The chemical problem at this site was to cover a hydrophobic patch while also satisfying the charged loop next to it. The target, a carrier domain-containing protein from Actinomycetes, presented phenylalanine, leucine, alanine and valine on its helices, beside a loop that mixed acidic side chains with an arginine and exposed backbone groups. Burying such polar groups costs energy unless the binder replaces the water they lose.

Target sequence: MTACSAQDIQNSCGISNMPNLTEFTELRARIADIWRDLFAEPDMRIEDSDNFFALGASSLLAMRMATAVAEQCGVPLTVLTVAENPTLAGLAEQVRELAAAEGAREVGEL

Starting antibody Fv: VH: QVQLQESGPGLVKPSETLSLTCTVSGFSAKDNGLHWVRQAPGKGLEWLGVILWGDNRYYNTPFTSRLTISVDTSKNQFSLKLSSVTAADTAVYYCARVYVRYFSHWGQGTLVTVSS VL: EIVLTQSPDFQSVTPKEKVTITCRASQSDSNRLHWYQQKPDQSPKLLIKHDSTLVSGIPSRFSGSGSGTDFTLTINSLEAEDAATYYCQQYHGVLITFGQGTKLEIK

In silico complex, binder last:
Amino acid sequence: MTACSAQDIQNSCGISNMPNLTEFTELRARIADIWRDLFAEPDMRIEDSDNFFALGASSLLAMRMATAVAEQCGVPLTVLTVAENPTLAGLAEQVRELAAAEGAREVGEL
Amino acid sequence: QVQLQESGPGLVKPSETLSLTCTVSGFSAKDNGLHWVRQAPGKGLEWLGVILWGDNRYYNTPFTSRLTISVDTSKNQFSLKLSSVTAADTAVYYCARVYVRYFSHWGQGTLVTVSS
Amino acid sequence: EIVLTQSPDFQSVTPKEKVTITCRASQSDSNRLHWYQQKPDQSPKLLIKHDSTLVSGIPSRFSGSGSGTDFTLTINSLEAEDAATYYCQQYHGVLITFGQGTKLEIK
């Protein structure tokens, strides 16, 4: 059954048995764009090892980042998760894992 | 307006601990991190380390065994302790803020002399 | 570890000359480079951020260029007030590295 739209795919319904939102490259790019917006630096180059707090983020900016990532990626992300995974690559991997867990739960409830 | 001000003793004896405070205003120490940089007389700038929000601390490799950076959020102050000092630790010490990989604000610096 | 090496260490210069200062990184890791001016008994002052972006309020005779491992600060038509020490700086993960400095003096 291939009834999922692109919007439904973000809600964990997908044609390939799992939503494609778990792809690391796409999640990394989206998180990097969020960081650029929060720092008001649209041309900022962000590497996998860059640390959100080391770039000068406050605790308030971290809460805004966690909220934005959670909303745009459809995952239950908290400031604690950001504090434990402060690099671009680490956070992207954690978001991928959270998205995969949400998809597995929803599939099991058919 | 962001302001940073270093303070502490100007003279420290060899083998003792150098202890400095950075008082900040225009931002809250409970929500932000801070860097320390020093400059020996006639020499270049040397990054010492940083404390980030959540008490995450990163020190430049030569200082990992001797350096402690801390924060007192109730006083809006950061502090630096460098143990077992020698004459080589004589320097002007700066506290500073980083924004997107560059130092956006500096204190005016304080000279600490290590001498018998 | 990444080392930033500036050239020259010292240069005696005449007003209105073009001056170039170089900064070489021991490794390329795609990080942007920043330039500071420091006058005696003063804190460093940011001149150029992100390789080539002139900071607001800095005279247009200052410019930055380069990429990878080789970076240059240029002062077109030096003014007497430009006598100072200049530092390059990069950020690597959570670590920060400065060049050793270049001192400019007026003849």
């Amino acid at each position: 059954m291939t009834a999922c739209s692109a919007q439904d795919i973000q809600n964990s319904c997908g044609i390939s048995n799992m939503p494609n939102l778990t792809e690391f490259t796409e999640l990394r790019a989206r998180i990097a764009d969020i960081w650029r917006d929060l720092f008001a630096e649209p041309d900022m180059r962000i590497e996998d090892s860059d640390n959100f707090f080391a770039l000068g983020a406050s605790s308030l900016l971290a809460m805004r980042m966690a909220t934005a990532v959670a909303e745009q990626c459809g995952v239950p992300l908290t400031v604690l998760t950001v504090a434990e995974n402060p690099t671009l690559a680490g956070l992207a991997e954690q978001v991928r894992e959270l998205a995969a867990a949400e998809g597995a739960r929803e599939v099991g409830e058919l | 307006q962001v302001q940073l001000q270093e303070s502490g003793p100007g003279l420290v004896k060899p083998s003792e601990t150098l202890s400095l405070t950075c008082t900040v205003s225009g931002f809250s120490a409970k929500d932000n991190g801070l860097h320390w940089v020093r400059q020996a007389p006639g020499k270049g700038l040397e990054w010492l380390g940083v404390i980030l929000w959540g008490d995450n601390r990163y020190y430049n490799t030569p200082f990992t065994s001797r350096l402690t950076i801390s924060v007192d959020t109730s006083k809006n102050q950061f502090s630096l302790k460098l143990s077992s000092v020698t004459a080589a630790d004589t320097a002007v010490y700066y506290c500073a803020r980083v924004y997107v990989r560059y130092f956006s604000h500096w204190g005016q610096g304080t000279l600490v002399t290590v001498s018998s | 570890e990444i080392v930033l090496t500036q050239s020259p260490d010292f240069q005696s210069v005449t007003p209105k000359e073009k001056v170039t200062i170089t900064c070489r990184a021991s490794q390329s890791d795609s990080n942007r480079l920043h330039w500071y001016q420091q006058k005696p008994d003063q804190s460093p002052k940011l001149l150029i951020k992100h390789d080539s972006t002139l900071v607001s309020g800095i005279p247009s005779r200052f410019s930055g260029s380069g990429s990878g491992t080789d970076f240059t600060l240029t002062i077109n038509s030096l003014e007497a007030e430009d006598a100072a020490t200049y530092y390059c700086q990069q950020y690597h993960g959570v670590l920060i590295t400065f060049g050793q400095g270049t001192k400019l003096e007026i003849k």

All structures here were computed, and every binding outcome is a prediction drawn from the modelled interface, not a measurement. Numbering runs sequentially along each chain. Binder residues are marked VH or VL, and unmarked residues belong to the target. Each mutant was built on and compared with the best design so far, called the reference.

## Mutant 1: VH 101 and VL 31

The binder bearing VH Arg101→Asn and VL Asn31→Val was predicted to engage the target more tightly than the starting design, and it became the reference. VH Arg101 had formed a salt bridge with Asp50, hydrogen-bonded to the Arg45 backbone and rested against Leu55, whereas the asparagine only grazed Arg45 and Leu55. VL 31 traded a faint contact with Glu47 for a hydrogen bond from its backbone to Arg45.

Nearby, VL Arg32 picked up both Asp50 and the Arg45 backbone, and VL Asp51 gained a salt bridge with Arg45. Removing one arginine may have let the other take over its partners, though neither mutation was tested alone.

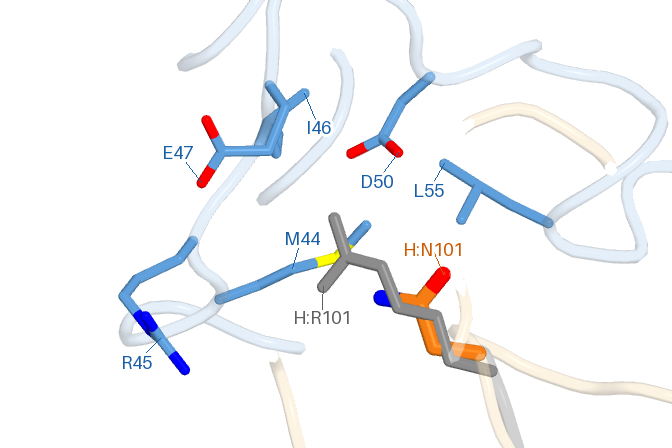
VH Arg101→Asn near Arg45, Asp50 and Leu55, with the old side chain in gray, the new one in orange and target residues in blue. Each close-up shows one of several predicted models, with close polar atoms joined by dashes; the description keeps to bonds found in a majority of the models.

## Mutant 2: VH 31 and VH 98

Against VH Asp31→Trp plus VH Val98→Leu, the reference remained by far the better predicted binder. VH Asp31 had made two hydrogen bonds to Ser59, one between backbones, while VH Val98 lay just within reach of Ala54, Leu55 and Gly56. The mutant could not be placed reliably on the target. Both replacements were larger, so crowding is plausible, but there were no dependable contacts to confirm it.

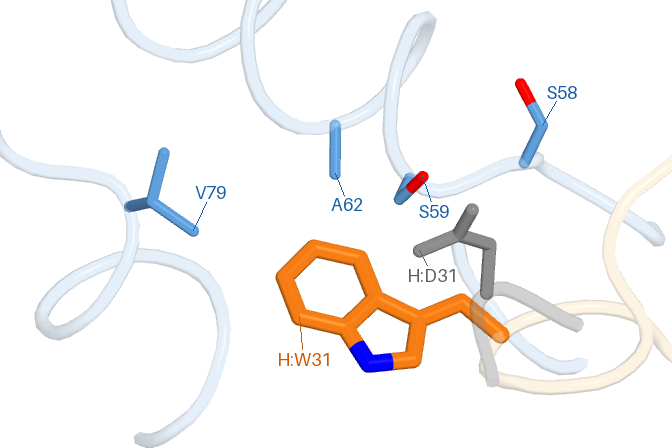
VH Asp31→Trp with Ser58, Ser59, Ala62 and Val79.

## Mutant 3: VH 52 and VL 31

For VH Leu52→Val with VL Val31→Asp, binding was expected to fall. The shorter residue at VH 52 still lay against Phe53 and Ala54. VL Asp31 stayed in contact with Arg45 but lacked the backbone hydrogen bond. The VL Asp51 salt bridge to Arg45 also disappeared, along with the packing of VL Ser30 against Glu47 and VL Arg32 against Arg45.

New contacts from VH Asp31 to Ser59 and VL Tyr91 to Leu55 did not make up the difference. An extra carboxylate may have unsettled the network around this already acidic loop, although the VH mutation could have contributed.

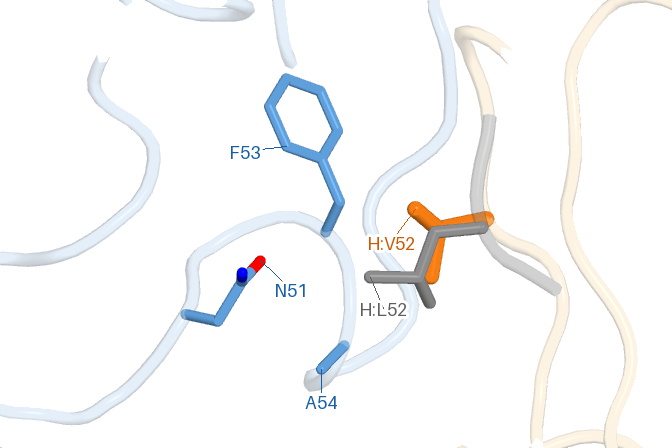
VH Leu52→Val beside Asn51, Phe53 and Ala54.

## Mutant 4: VL 91

For the VL Tyr91→Leu variant, the predicted strength of binding grew, and the mutation was carried forward. The tyrosine had pressed against Ala54 and hydrogen-bonded to its backbone, while leucine only brushed that residue. The contacts therefore did not explain the gain. A smaller nonpolar side chain may simply have been easier to accommodate.

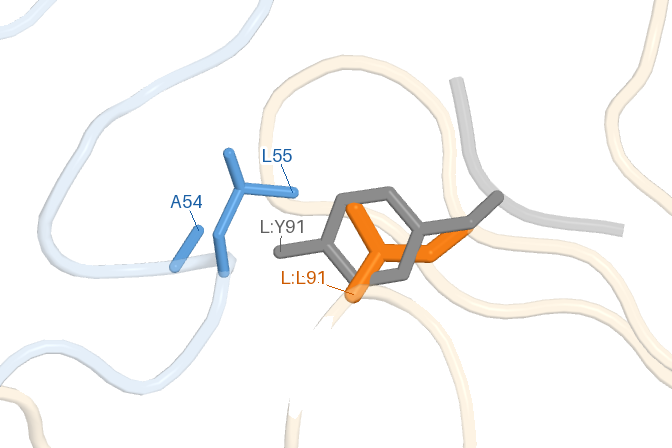
VL Tyr91→Leu next to Ala54 and Leu55.

## Mutant 5: VL 93

With VL Gly93→Met, the binder was modelled as holding the target less tightly than the reference did. The glycine had sat at the edge of contact with Ser49, Asp50, Asn51 and Ala54. Methionine settled against Ser49, but the hydrogen bond from VL Ser30 to Glu47 was lost. A side chain here probably disturbed the fit of the VL loops, either through bulk or by restricting a backbone that glycine had left flexible.

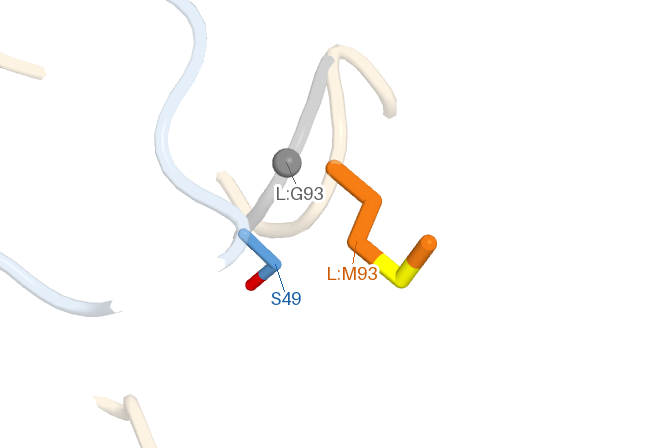
VL Gly93→Met beside Ser49.

## Mutant 6: VL 32 and VL 50

Introducing VL Arg32→Trp and VL His50→Tyr left the reference far ahead in predicted binding. VL Arg32 had paired with Asp50, hydrogen-bonded to the Arg45 backbone and lain against Arg45 despite their like charges. VL His50 had only skimmed Glu41. No trustworthy binding mode emerged for the mutant. Tryptophan cannot form the salt bridge, which makes it the likelier cause, but the pair was never separated.

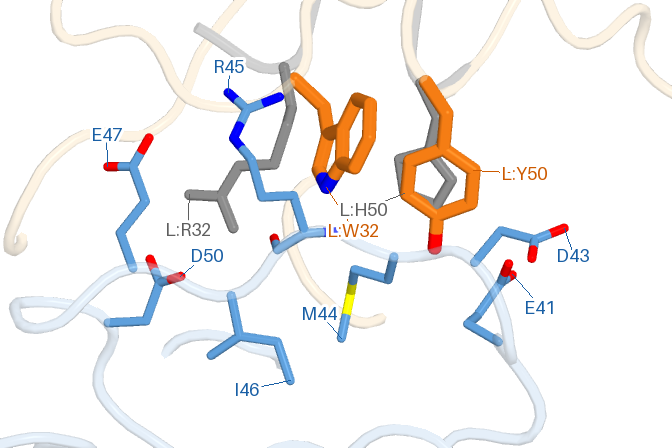
VL Arg32→Trp and VL His50→Tyr overlaid on the reference pose, near Glu41, Arg45, Glu47 and Asp50.

## Mutant 7: VH 31

For VH Asp31→Tyr, the model expected binding to drop. Tyrosine kept the backbone-to-backbone hydrogen bond with Ser59 and added packing against Leu60, but it gave up the second bond to Ser59. This suggested that a short polar partner for the serine was worth more than extra hydrophobic contact.

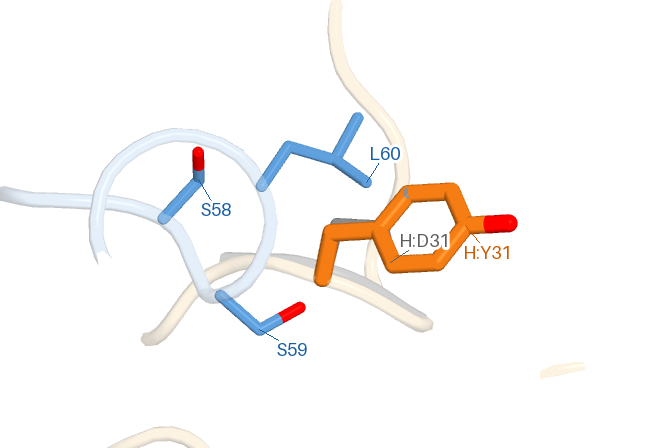
VH Asp31→Tyr with Ser58, Ser59 and Leu60.

## Mutant 8: VH 98 and VL 93

For the variant combining VH Val98→Phe and VL Gly93→Leu, computed binding strength shrank sharply. Both original residues had made only glancing contacts, the valine with Ala54 to Gly56 and the glycine with Ser49 to Asn51 and Ala54. The mutant's placement was too uncertain to interpret. Taken with mutants 2 and 5, it suggested that light contact at these positions did not mean there was room to spare.

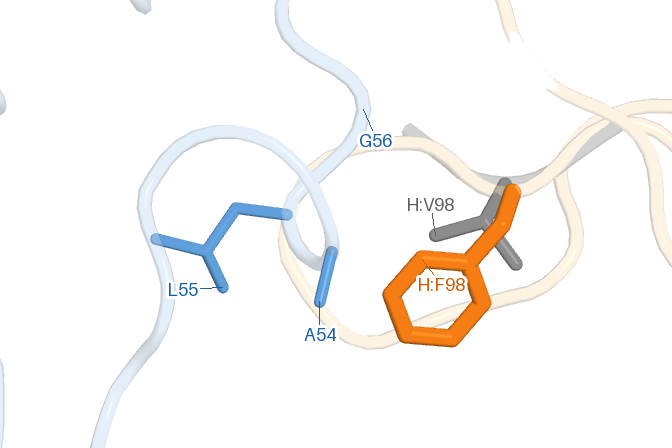
VH Val98→Phe superimposed on the reference pose, with Ala54, Leu55 and Gly56.

## Mutant 9: VH 52 and VH 58

With VH Leu52→Ile and VH Tyr58→Trp in place, the prediction strongly favored the reference. VH Leu52 had covered Phe53 and Ala54, and VH Tyr58 had just reached Asn51. The model found no convincing arrangement for this complex. Isoleucine's branching near the backbone or tryptophan's larger ring might have spoiled the fit, but the cause stayed unresolved.

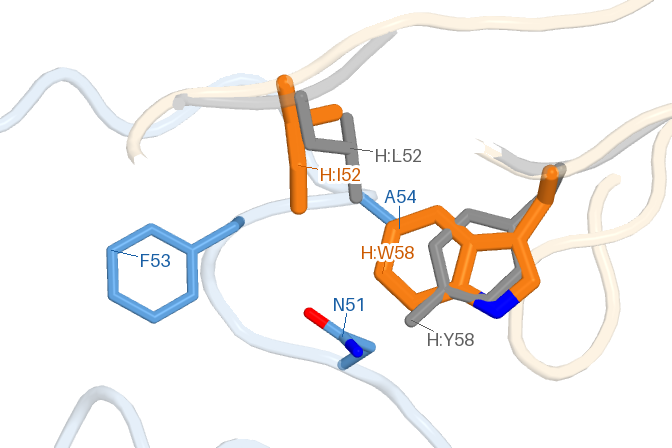
VH Leu52→Ile and VH Tyr58→Trp near Asn51, Phe53 and Ala54.

## Mutant 10: VH 99

The binder carrying VH Tyr99→Ile was predicted to engage the target less tightly than the reference. Tyrosine had both leaned on Phe39 and hydrogen-bonded to its backbone. Isoleucine did neither, making only marginal contact with Leu55 and Gly56. VH Asn101 gained packing against Leu55 and the close approach of like charges between VL Arg32 and Arg45 was relieved, but these changes apparently could not offset losing the ring beside Phe39.

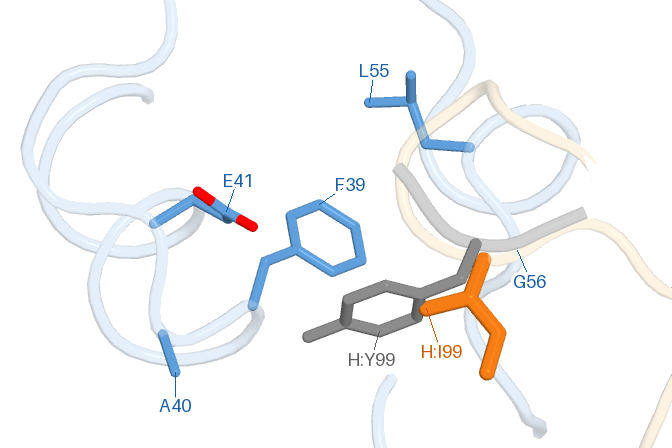
VH Tyr99→Ile with Phe39, Glu41, Leu55 and Gly56.

## Mutant 11: VH 31 and VH 102

For VH Asp31→Ser with VH Tyr102→His, binding was expected to hold about level, so the reference was kept. Serine reproduced both hydrogen bonds to Ser59, and neither residue at VH 102 made lasting contact with the target. The likely requirement at VH 31 was thus a small hydrogen-bonding group, with the negative charge optional.

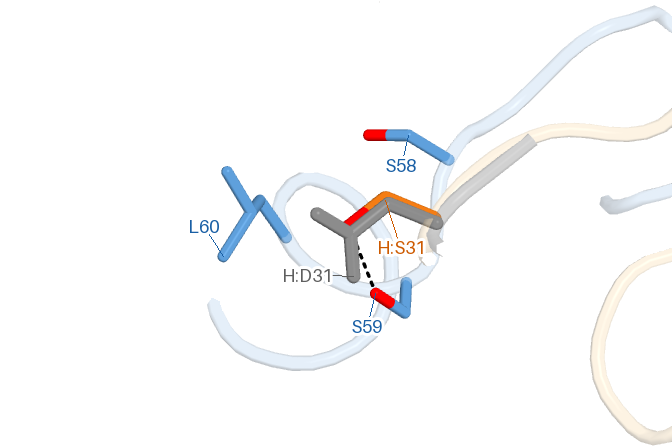
VH Asp31→Ser alongside Ser58, Ser59 and Leu60.

## Mutant 12: VH 53 and VH 99

With VH Trp53→Gly and VH Tyr99→Gly, the predicted strength of binding fell steeply. The tryptophan had spanned Phe53, Ser59 and Val79, and glycine kept none of those contacts. VH Gly99 lost Phe39 and merely grazed Leu55 and Gly56.

The binder also shifted on the target. VH Asp31 lost a hydrogen bond to Ser59, and VH Val100 lost both its packing against Glu41 and its backbone bond with Leu55. One or both aromatics probably helped hold these neighbors in register.

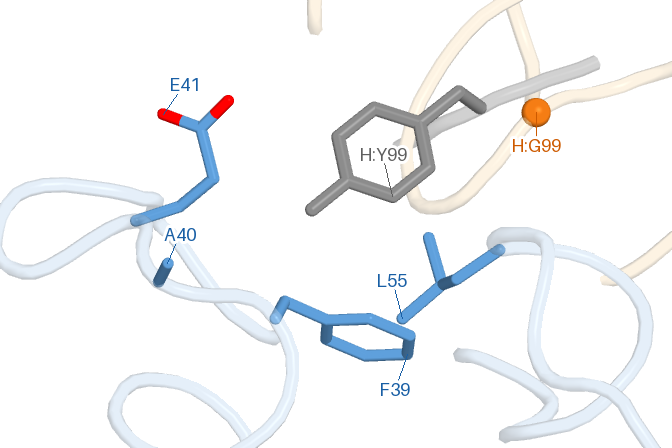
VH Tyr99→Gly with Phe39, Ala40, Glu41 and Leu55.

## Mutant 13: VH 32 and VL 92

The binder bearing VH Asn32→Thr and VL His92→Arg was computed to bind less tightly than the reference. VH Asn32 had lightly touched Ser58, and threonine made similarly faint contacts with Gly56, Ala57 and Ser58. VL His92 had hydrogen-bonded to Ser49, which arginine only brushed. That bond was the clearest loss, but its cost could not be separated from the effect of the threonine.

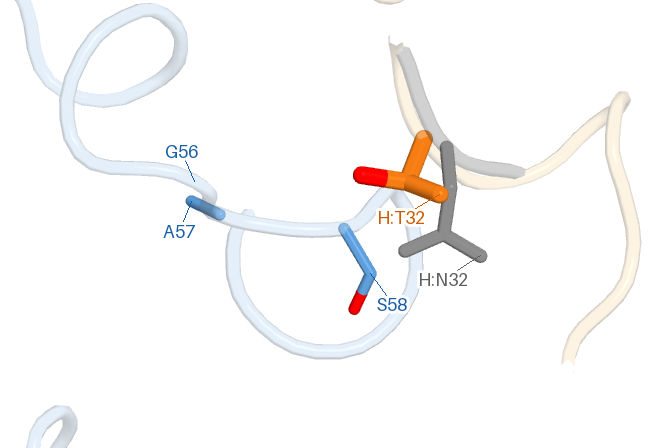
VH Asn32→Thr near Gly56, Ala57 and Ser58.

## Mutant 14: VH 99 and VL 31

VH Tyr99→Phe together with VL Val31→Asn roughly matched the reference as a predicted binder and was not adopted. Lacking the hydroxyl, phenylalanine lost the bond to the Phe39 backbone and sat loosely against Phe39, Glu41 and Leu55. VL Val31 only grazed Arg45 in this reference, whereas asparagine hydrogen-bonded to the Asp43 backbone. VL Ser30 exchanged its bond to Glu47 for a backbone bond to Arg45, and VL Arg32 gained contact with Glu47. Either an aromatic ring sufficed at VH 99, or the VL changes compensated for a loss there.

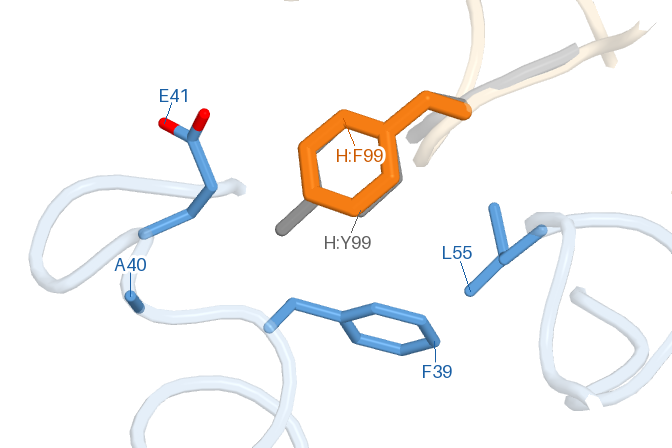
VH Tyr99→Phe beside Phe39, Ala40, Glu41 and Leu55.

## Mutant 15: VH 101 and VL 92

For VH Asn101→Tyr with VL His92→Lys, the model expected binding to rise, and this mutant became the reference. The asparagine had scarcely reached Met44 and Leu55. Tyrosine nestled against Met44, Asp50 and Leu55 while hydrogen-bonding to Asp50 and the Arg45 backbone, and VH Val98 closed in on Leu55.

VL Lys92 gave up the histidine's bond to Ser49, and a salt bridge between VL Lys49 and Glu41 was also lost. The contacts pointed to the tyrosine, whose ring and hydroxyl suit a boundary between nonpolar and polar surface, but no single mutant confirmed this.

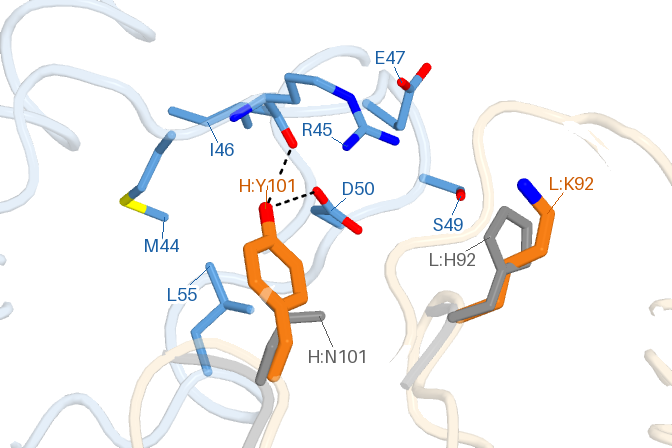
VH Asn101→Tyr and VL His92→Lys with Met44, Arg45, Ser49, Asp50 and Leu55.

## Mutant 16: VL 30 and VL 31

For the variant with VL Ser30→Gln and VL Val31→Gln, predicted binding strength stayed about the same, and the reference stood. VL Ser30 had packed against and hydrogen-bonded to Glu47, and the VL Val31 backbone had bonded to Arg45. VL Gln30 only skimmed Arg45 and Glu47, as VL Gln31 did Glu47 and Asp50. The lost bonds may have been worth little, as often happens where water competes for them.

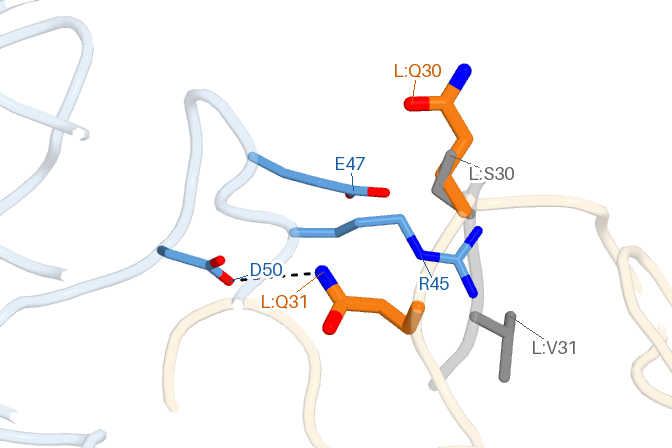
VL Ser30→Gln and VL Val31→Gln near Arg45, Glu47 and Asp50.

## The overall result

Mutant 15 was the best design, with far stronger predicted binding than the start. Its net mutations were VH Arg101→Tyr, VL Asn31→Val, VL Tyr91→Leu and VL His92→Lys.

Final sequence: VH: QVQLQESGPGLVKPSETLSLTCTVSGFSAKDNGLHWVRQAPGKGLEWLGVILWGDNRYYNTPFTSRLTISVDTSKNQFSLKLSSVTAADTAVYYCARVYVYYFSHWGQGTLVTVSS VL: EIVLTQSPDFQSVTPKEKVTITCRASQSDSVRLHWYQQKPDQSPKLLIKHDSTLVSGIPSRFSGSGSGTDFTLTINSLEAEDAATYYCQQLKGVLITFGQGTKLEIK

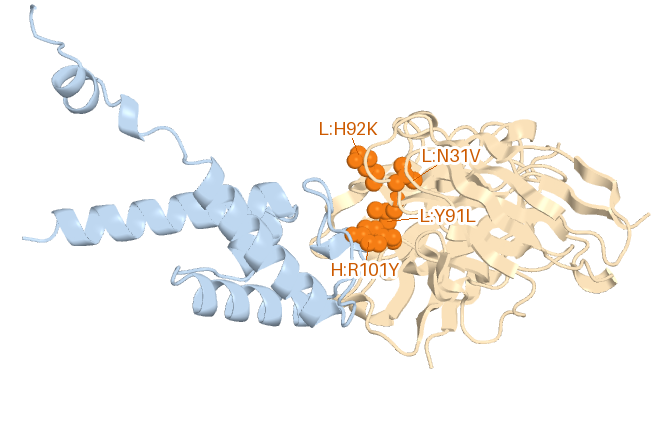
The whole final complex, with the target in pale blue, the binder in pale orange and side chains that differ from the start as orange spheres.

The predictions favored an aromatic and hydrophobic core supplied by VH. VH Leu52 and VH Trp53 covered the patch around Phe53, an aromatic at VH 99 faced Phe39, and VH Val100 packed against Phe39, Glu41 and Met44 while pairing backbones with Leu55. VH Tyr101 linked this core to the charged loop.

Around the core, they favored a short hydrogen-bonding residue at VH 31 for Ser59, leucine over tyrosine at VL 91, and complementary charges, with VL Arg32 facing Asp50 and VL Asp51 facing Arg45. VL 30 and VL 31 tolerated the neutral residues tried.

They disfavored a bulky ring at VH 31, a large side chain at VL 93 and loss of the ring at VH 99. On the weaker evidence of paired mutations, they also argued against enlarging VH 98, replacing VH Leu52, VH Trp53 or VL Arg32, and placing an acid at VL 31.